The starting design is a 94-residue minibinder that lays a sheet of strands across the helices of a bacterial EthD domain-containing protein. All structures here are models, and all effects on binding are computed estimates that no experiment has tested.

Target sequence: MIKLSILLARKKELSHEEFVTYHKTNHAQLFASIPVVKKYVKKYVQCHSLLENPPGLPAPAYDGITEIWLDDMEALGKVFTDEQYMAIIRPDEGKFIDLQGCSFLISTENQVI

Starting binder sequence: MKILKVLKVEDEKMYYYNFKLYSEKSKNIYWVYIAQTKKGKIIPEMVMSRSPKGYFSARLVPYEAQETLELDGFSEENKEAIKLAVKYLKEKNQ

Predicted complex (target, then binder):
């Protein structure tokens, strides 16, 4: 089991609230509808910044985090190279995400608690 | 390297292209994602690849390279894939 974490930057013309609303509604429905996603994505979680950190910490660098669990790297590749995914999800990301401002982490989990 | 397929989707502001390419030299498959404004500005955003053994790779095209195509640090085949996709769009818009 691997997890892809996408640290999300919003498009500059959107407010954080507009970004969160679009992500939770329009994009979430589209992502969940794709057959390759239904086949390979085991869990999908959206995290959204509360916008402020305690004084003394740097301001948040991202608007949110998309977290996607898959069995392995093969499953990851199949999802992101799928033709329906590229035709539907990729363009939809262009409506609210600043792709070049995002960061990507592929990890494994060690649940301590 | 050759373009095998071009997917095009649009909304009221943008065209979105996904190019599928094949390299006979490496046997890798490439995907290049390009956004284009309705006024014709070509914005390459990402290149992905898959080796014959299934190894997946992805690279974001940084903002400063989107117009110049000065792709320092990219592999030679990633550069070729991006440049072929951009050339295709430039010639189609003539």
């Amino acid at each position: 089991m691997i997890k892809l974490s996408i640290l999300l930057a919003r498009k500059k013309e959107l407010s954080h609230e507009e970004f969160v609303t679009y992500h939770k509604t329009n994009h979430a429905q589209l992502f969940a509808s794709i057959p390759v996603v239904k086949k390979y994505v085991k869990k999908y979680v959206q995290c959204h910044s509360l916008l402020e950190n305690p004084p003394g910490l740097p301001a948040p660098a991202y608007d949110g985090i998309t977290e996607i669990w898959l069995d392995d790297m093969e499953a990851l590749g199949k999802v992101f190279t799928d033709e329906q995914y590229m035709a539907i999800i990729r363009p939809d990301e262009g409506k609210f995400i600043d792709l070049q401002g995002c960061s990507f982490l592929i990890s494994t989990e060690n649940q301590v608690i | 390297m050759k373009i095998l397929k071009v997917l095009k989707v649009e909304d009221e502001k943008m065209y979105y292209y996904n190019f599928k390419l094949y390299s006979e030299k490496s046997k890798n498959i490439y995907w290049v994602y390009i956004a284009q404004t309705k006024k014709g500005k070509i914005i390459p955003e990402m290149v992905m690849s898959r080796s014959p053994k299934g190894y997946f790779s992805a690279r974001l095209v940084p903002y400063e390279a989107q117009e110049t195509l000065e792709l320092d640090g990219f592999s030679e085949e990633n550069k070729e894939a991006i440049k072929l996709a951009v050339k295709y769009l430039k010639e189609k818009n003539q």

The binder's Trp31, Met48 and Phe56 cover the target surface formed by Gly77, Phe80, Thr81 and Met86, while its Leu60 rests on target Leu99 and Phe104. Binder Lys5 pairs with target Glu83, Tyr33 lies against target Arg90, and the backbone at binder Glu45 and Val61 hydrogen-bonds to target Gln100. Every edit is made in the binder, and each mutant is built from and compared with the best design so far.

## Positions 7 and 56

What happens when leucine 7 goes to valine and phenylalanine 56 to leucine? The mutant ranks lower. Position 7 leaves target Glu83 and only grazes Ala87, while Leu56 keeps target Gly77 but loses Thr81. Both side chains are smaller, so reduced coverage of the helices is a plausible cause.

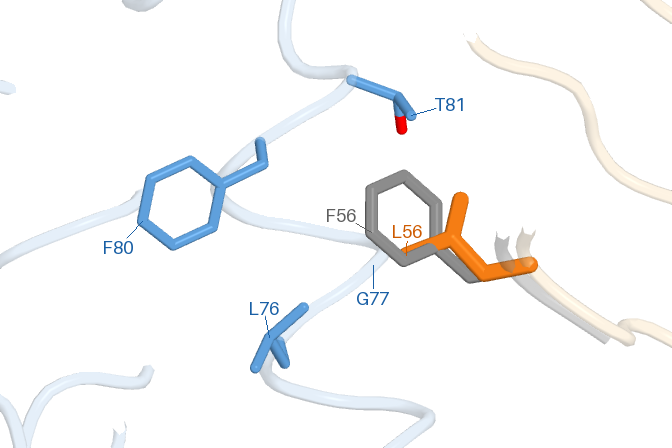
Phenylalanine 56 to leucine near target Gly77 and Thr81, with the old side chain gray, the new one orange and target residues blue. Here and below, any dashes link polar atoms that lie close in one sampled model; a bond that most other predictions lack is treated as absent in the text.

## Position 62

How does proline 62 to leucine fare? It underperforms in silico. Either loop residue merely brushes target Gln100, so the contacts offer no explanation. Proline's rigid ring may help hold the neighboring binder residues in place.

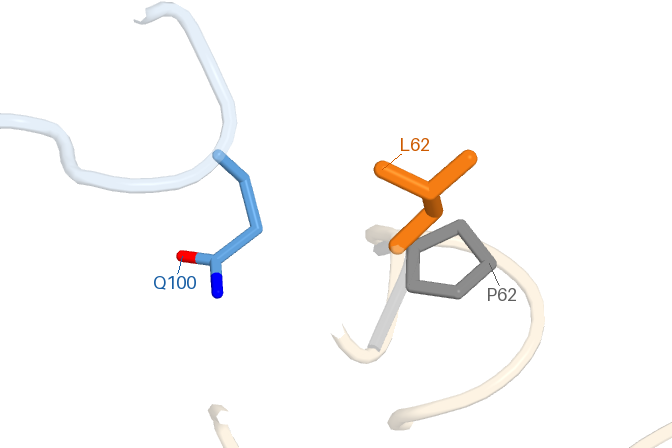
Proline 62 to leucine beside target Gln100.

## Positions 48 and 61

What about methionine 48 to phenylalanine with valine 61 to glutamate? The mutant ranks far lower, and no reliable bound arrangement emerges. A rigid ring may fit poorly where flexible methionine met target Phe80, or the new charge may disturb the loop that bonds to target Gln100.

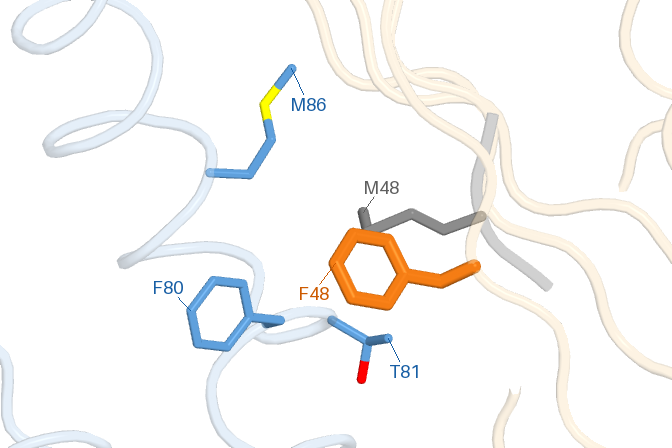
Methionine 48 to phenylalanine with target Phe80, Thr81 and Met86.

## Positions 9 and 63

Does changing valine 9 to threonine and tyrosine 63 to arginine matter? The ranking hardly moves. Arg63 replaces a hydrogen bond to target Asp98 with a salt bridge, while Thr9 keeps target Ala87 but loses Pro91. Gain and loss may cancel, and neither edit is kept.

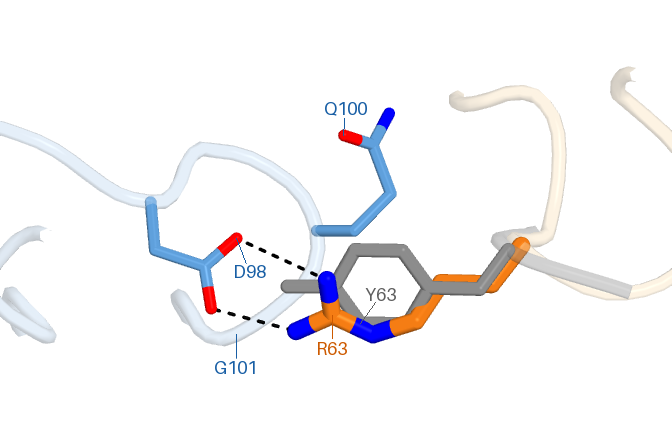
Tyrosine 63 to arginine near target Asp98 and Gln100.

## Positions 11 and 66

What follows from aspartate 11 to glutamate and glutamine 66 to asparagine? The modelled interaction is about as strong as before. The longer Glu11 reaches target Pro91 and forms a salt bridge with Lys95, and Asn66 hydrogen-bonds to target Gln100. However, binder Glu45 loses its backbone bond to Gln100, and Met46 leaves target Leu99. The starting design stays.

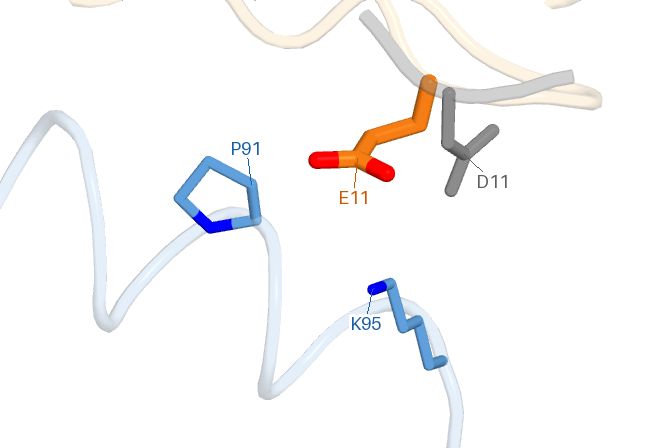
Aspartate 11 to glutamate beside target Pro91 and Lys95.

## Positions 48 and 50

Where do methionine 48 to tyrosine and arginine 50 to aspartate lead? They are expected to reduce affinity sharply. The binder shifts, with Tyr48 meeting target Met86 instead of Phe80. Asp50 loses arginine's light touch on target Glu74, Gly77, Lys78 and Thr81. An aromatic ring at 48 is again suspect, though again it is not the only edit.

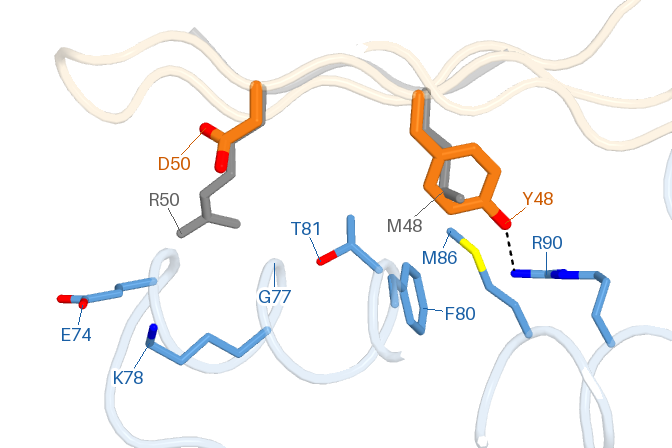
Methionine 48 to tyrosine and arginine 50 to aspartate, with target Glu74, Phe80, Thr81 and Met86.

## Position 46

What does methionine 46 to glycine do? The modelled interaction gets much weaker. Packing on target Leu99 disappears and the binder moves, losing contacts with target Lys95 and Gln100 as well. Earlier mutants lose the Leu99 contact at no overall cost, so the larger problem may be that glycine loosens the strand.

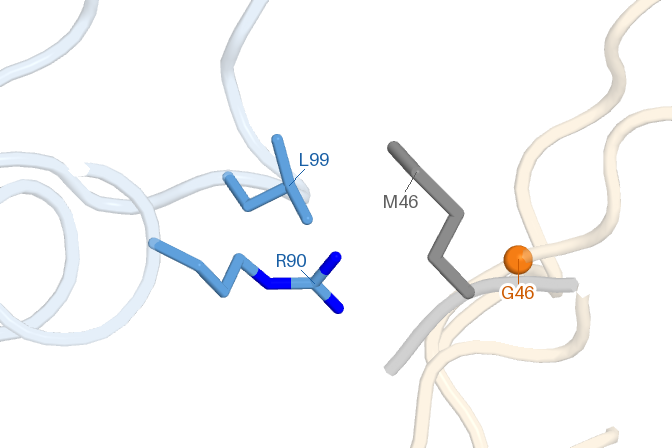
Methionine 46 to glycine near target Arg90 and Leu99.

## Positions 56 and 63

How about phenylalanine 56 to isoleucine with tyrosine 63 to methionine? This pair underperforms badly in silico, with no dependable placement on the target. It removes both the ring covering target Gly77 and Thr81 and the hydroxyl available to target Asp98. Either loss could be responsible.

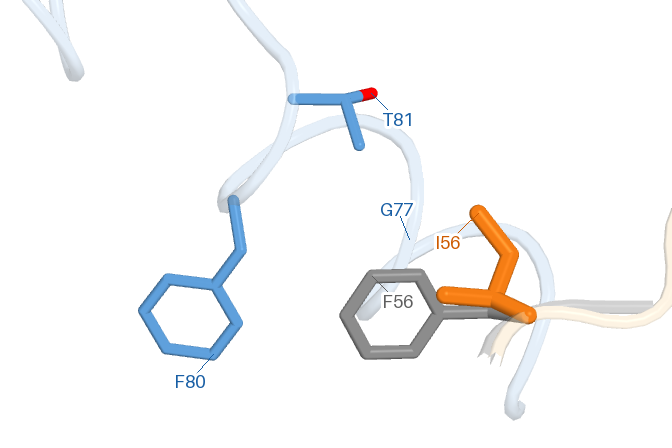
Phenylalanine 56 to isoleucine, laid onto the earlier design's pose, with target Gly77, Phe80 and Thr81.

## Position 33

What comes of tyrosine 33 to glutamate? The mutant outperforms the starting design in silico. Tyrosine only packs against target Arg90, whereas glutamate also forms a salt bridge with it. Charge pairing probably explains the gain, which comes despite lost packing elsewhere, including binder Met48 on target Phe80. This becomes the best design so far.

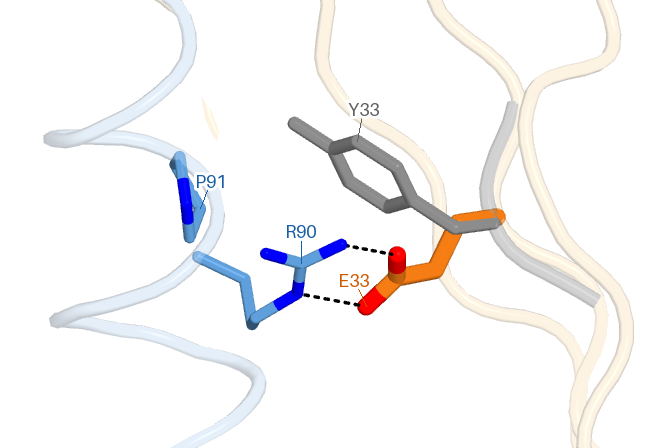
Tyrosine 33 to glutamate beside target Arg90 and Pro91.

## Positions 56 and 60

With Glu33 in place, how do phenylalanine 56 to tyrosine and leucine 60 to phenylalanine compare? The mutant ranks lower. Phe56 now also reaches target Phe80, a contact that tyrosine loses. Phe60 meets the same target residues as leucine, Leu99 and Phe104, so its bulk brings no new partner. The two effects cannot be separated.

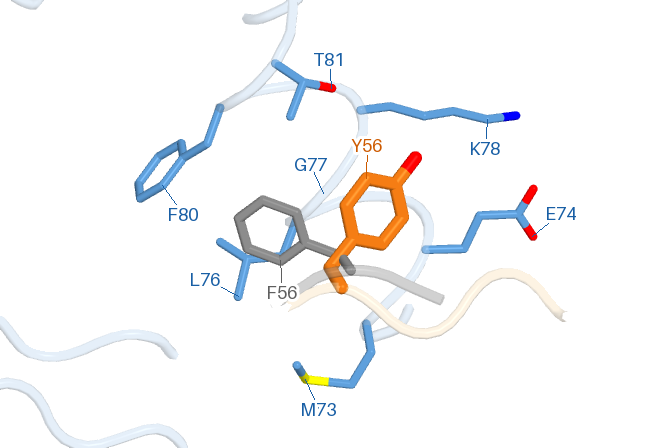
Phenylalanine 56 to tyrosine near target Gly77, Phe80 and Thr81.

## Positions 45 and 57

What is the effect of glutamate 45 to glutamine and serine 57 to alanine? Predicted affinity is essentially unchanged, and neither is kept. Position 45 still bonds to target Gln100 through its backbone, which needs no side-chain charge. Position 57 has no lasting contact with the target in either form.

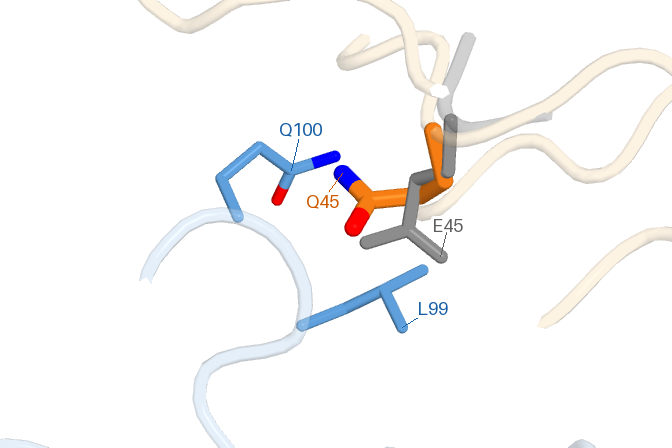
Glutamate 45 to glutamine beside target Leu99 and Gln100.

## Positions 16 and 63

How do tyrosine 16 to isoleucine and tyrosine 63 to arginine perform? They rank about level with the best design so far, which stays. Ile16 holds target Pro91 but loses Gly94. Arg63 gains a salt bridge with target Asp98 and a backbone bond to Gln100, but gives up tyrosine's bond to target Gly101. These exchanges seem to balance.

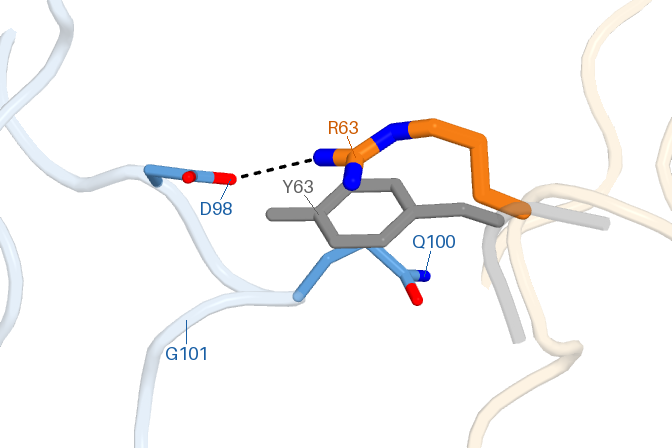
Tyrosine 63 to arginine with target Asp98, Gln100 and Gly101.

## Positions 11 and 60

What if aspartate 11 goes to tryptophan and leucine 60 to serine? The ranking falls steeply, and the model finds no convincing complex. A bulky ring replaces the acid beside target Lys95, and a small polar group replaces the leucine on target Leu99 and Phe104. Either could undermine the fit.

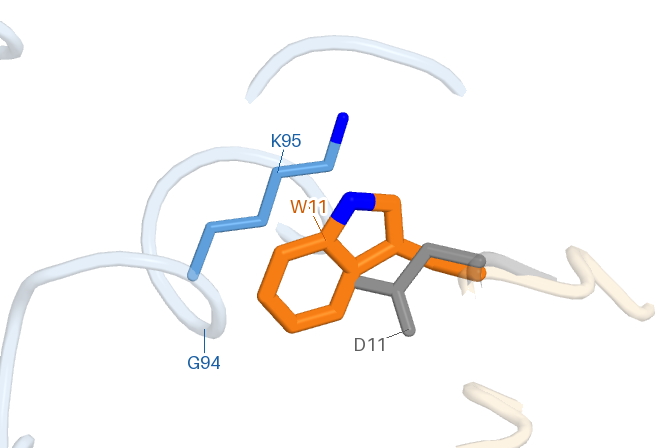
Aspartate 11 to tryptophan near target Gly94 and Lys95.

## Positions 45 and 63

And glutamate 45 to valine with tyrosine 63 to arginine? Together they are expected to enhance affinity. Val45 keeps the backbone bond to target Gln100, Arg63 forms its salt bridge with target Asp98, and binder Met48 regains target Phe80. Valine suits strands and may steady this one. Arg63 brings no net gain in its earlier pairings and Val45 is never tried alone, so the credit belongs to the pair. Both join Glu33 in the best design so far.

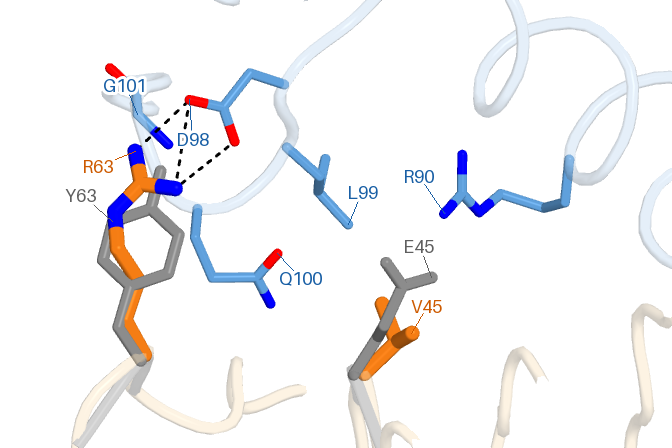
Tyrosine 63 to arginine and glutamate 45 to valine, with target Asp98, Leu99 and Gln100.

## Position 9

What does valine 9 to serine change? The modelled interaction gets weaker. Valine sits snugly on target Ala87 and Pro91, while serine scarcely reaches them. This nonpolar patch seems to favor a branched side chain, consistent with threonine's apparent tolerance earlier.

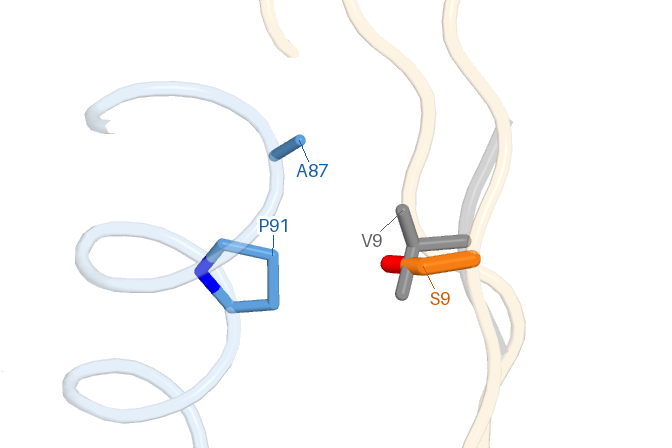
Valine 9 to serine beside target Ala87 and Pro91.

## Positions 50 and 60

What results from arginine 50 to serine and leucine 60 to lysine? The mutant ranks much lower. Ser50 only skims target Thr81. Lys60 keeps target Phe104 and bonds to the backbone of Cys102, but leaves Leu99. Binder Val45 also loses target Gln100, and Met48 loses Phe80. New polar contacts apparently cannot make up for these losses.

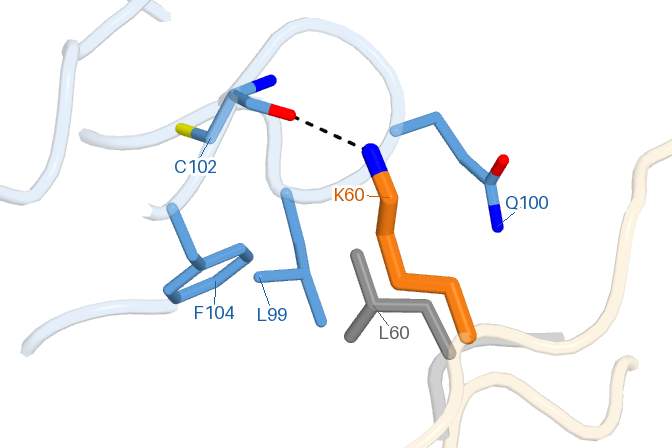
Leucine 60 to lysine with target Leu99, Cys102 and Phe104.

## What the target wants

The best design overall carries tyrosine 33 to glutamate, glutamate 45 to valine and tyrosine 63 to arginine. It ranks far above the start, with a confidently predicted interface.

Final binder sequence: MKILKVLKVEDEKMYYYNFKLYSEKSKNIYWVEIAQTKKGKIIPVMVMSRSPKGYFSARLVPREAQETLELDGFSEENKEAIKLAVKYLKEKNQ

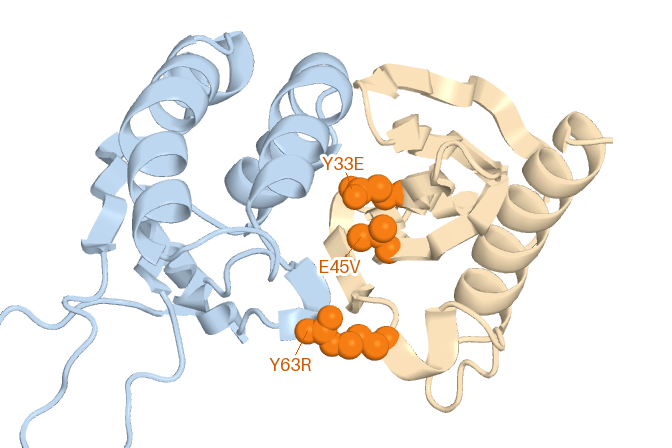
The final complex, with the target pale blue, the binder pale orange and the changed side chains as orange spheres.

The predictions favor nonpolar cover from the binder's sheet: Val9 on target Ala87 and Pro91, Trp31 on target Thr81 and Met86, Met48 and Phe56 around target Phe80, and Leu60 on target Leu99 and Phe104. They also favor complementary charges, most clearly Glu33 against target Arg90. Binder Lys5 meets target Glu83, and Arg63, favored together with Val45, meets target Asp98. The backbone at binder positions 45 and 61 holds target Gln100.

The models argue against serine at binder position 9, glycine at 46 and leucine in place of Pro62. With less certainty, since these edits come in pairs, they also disfavor aromatic rings at 48, polar residues at 60, and replacing Arg50 or Phe56.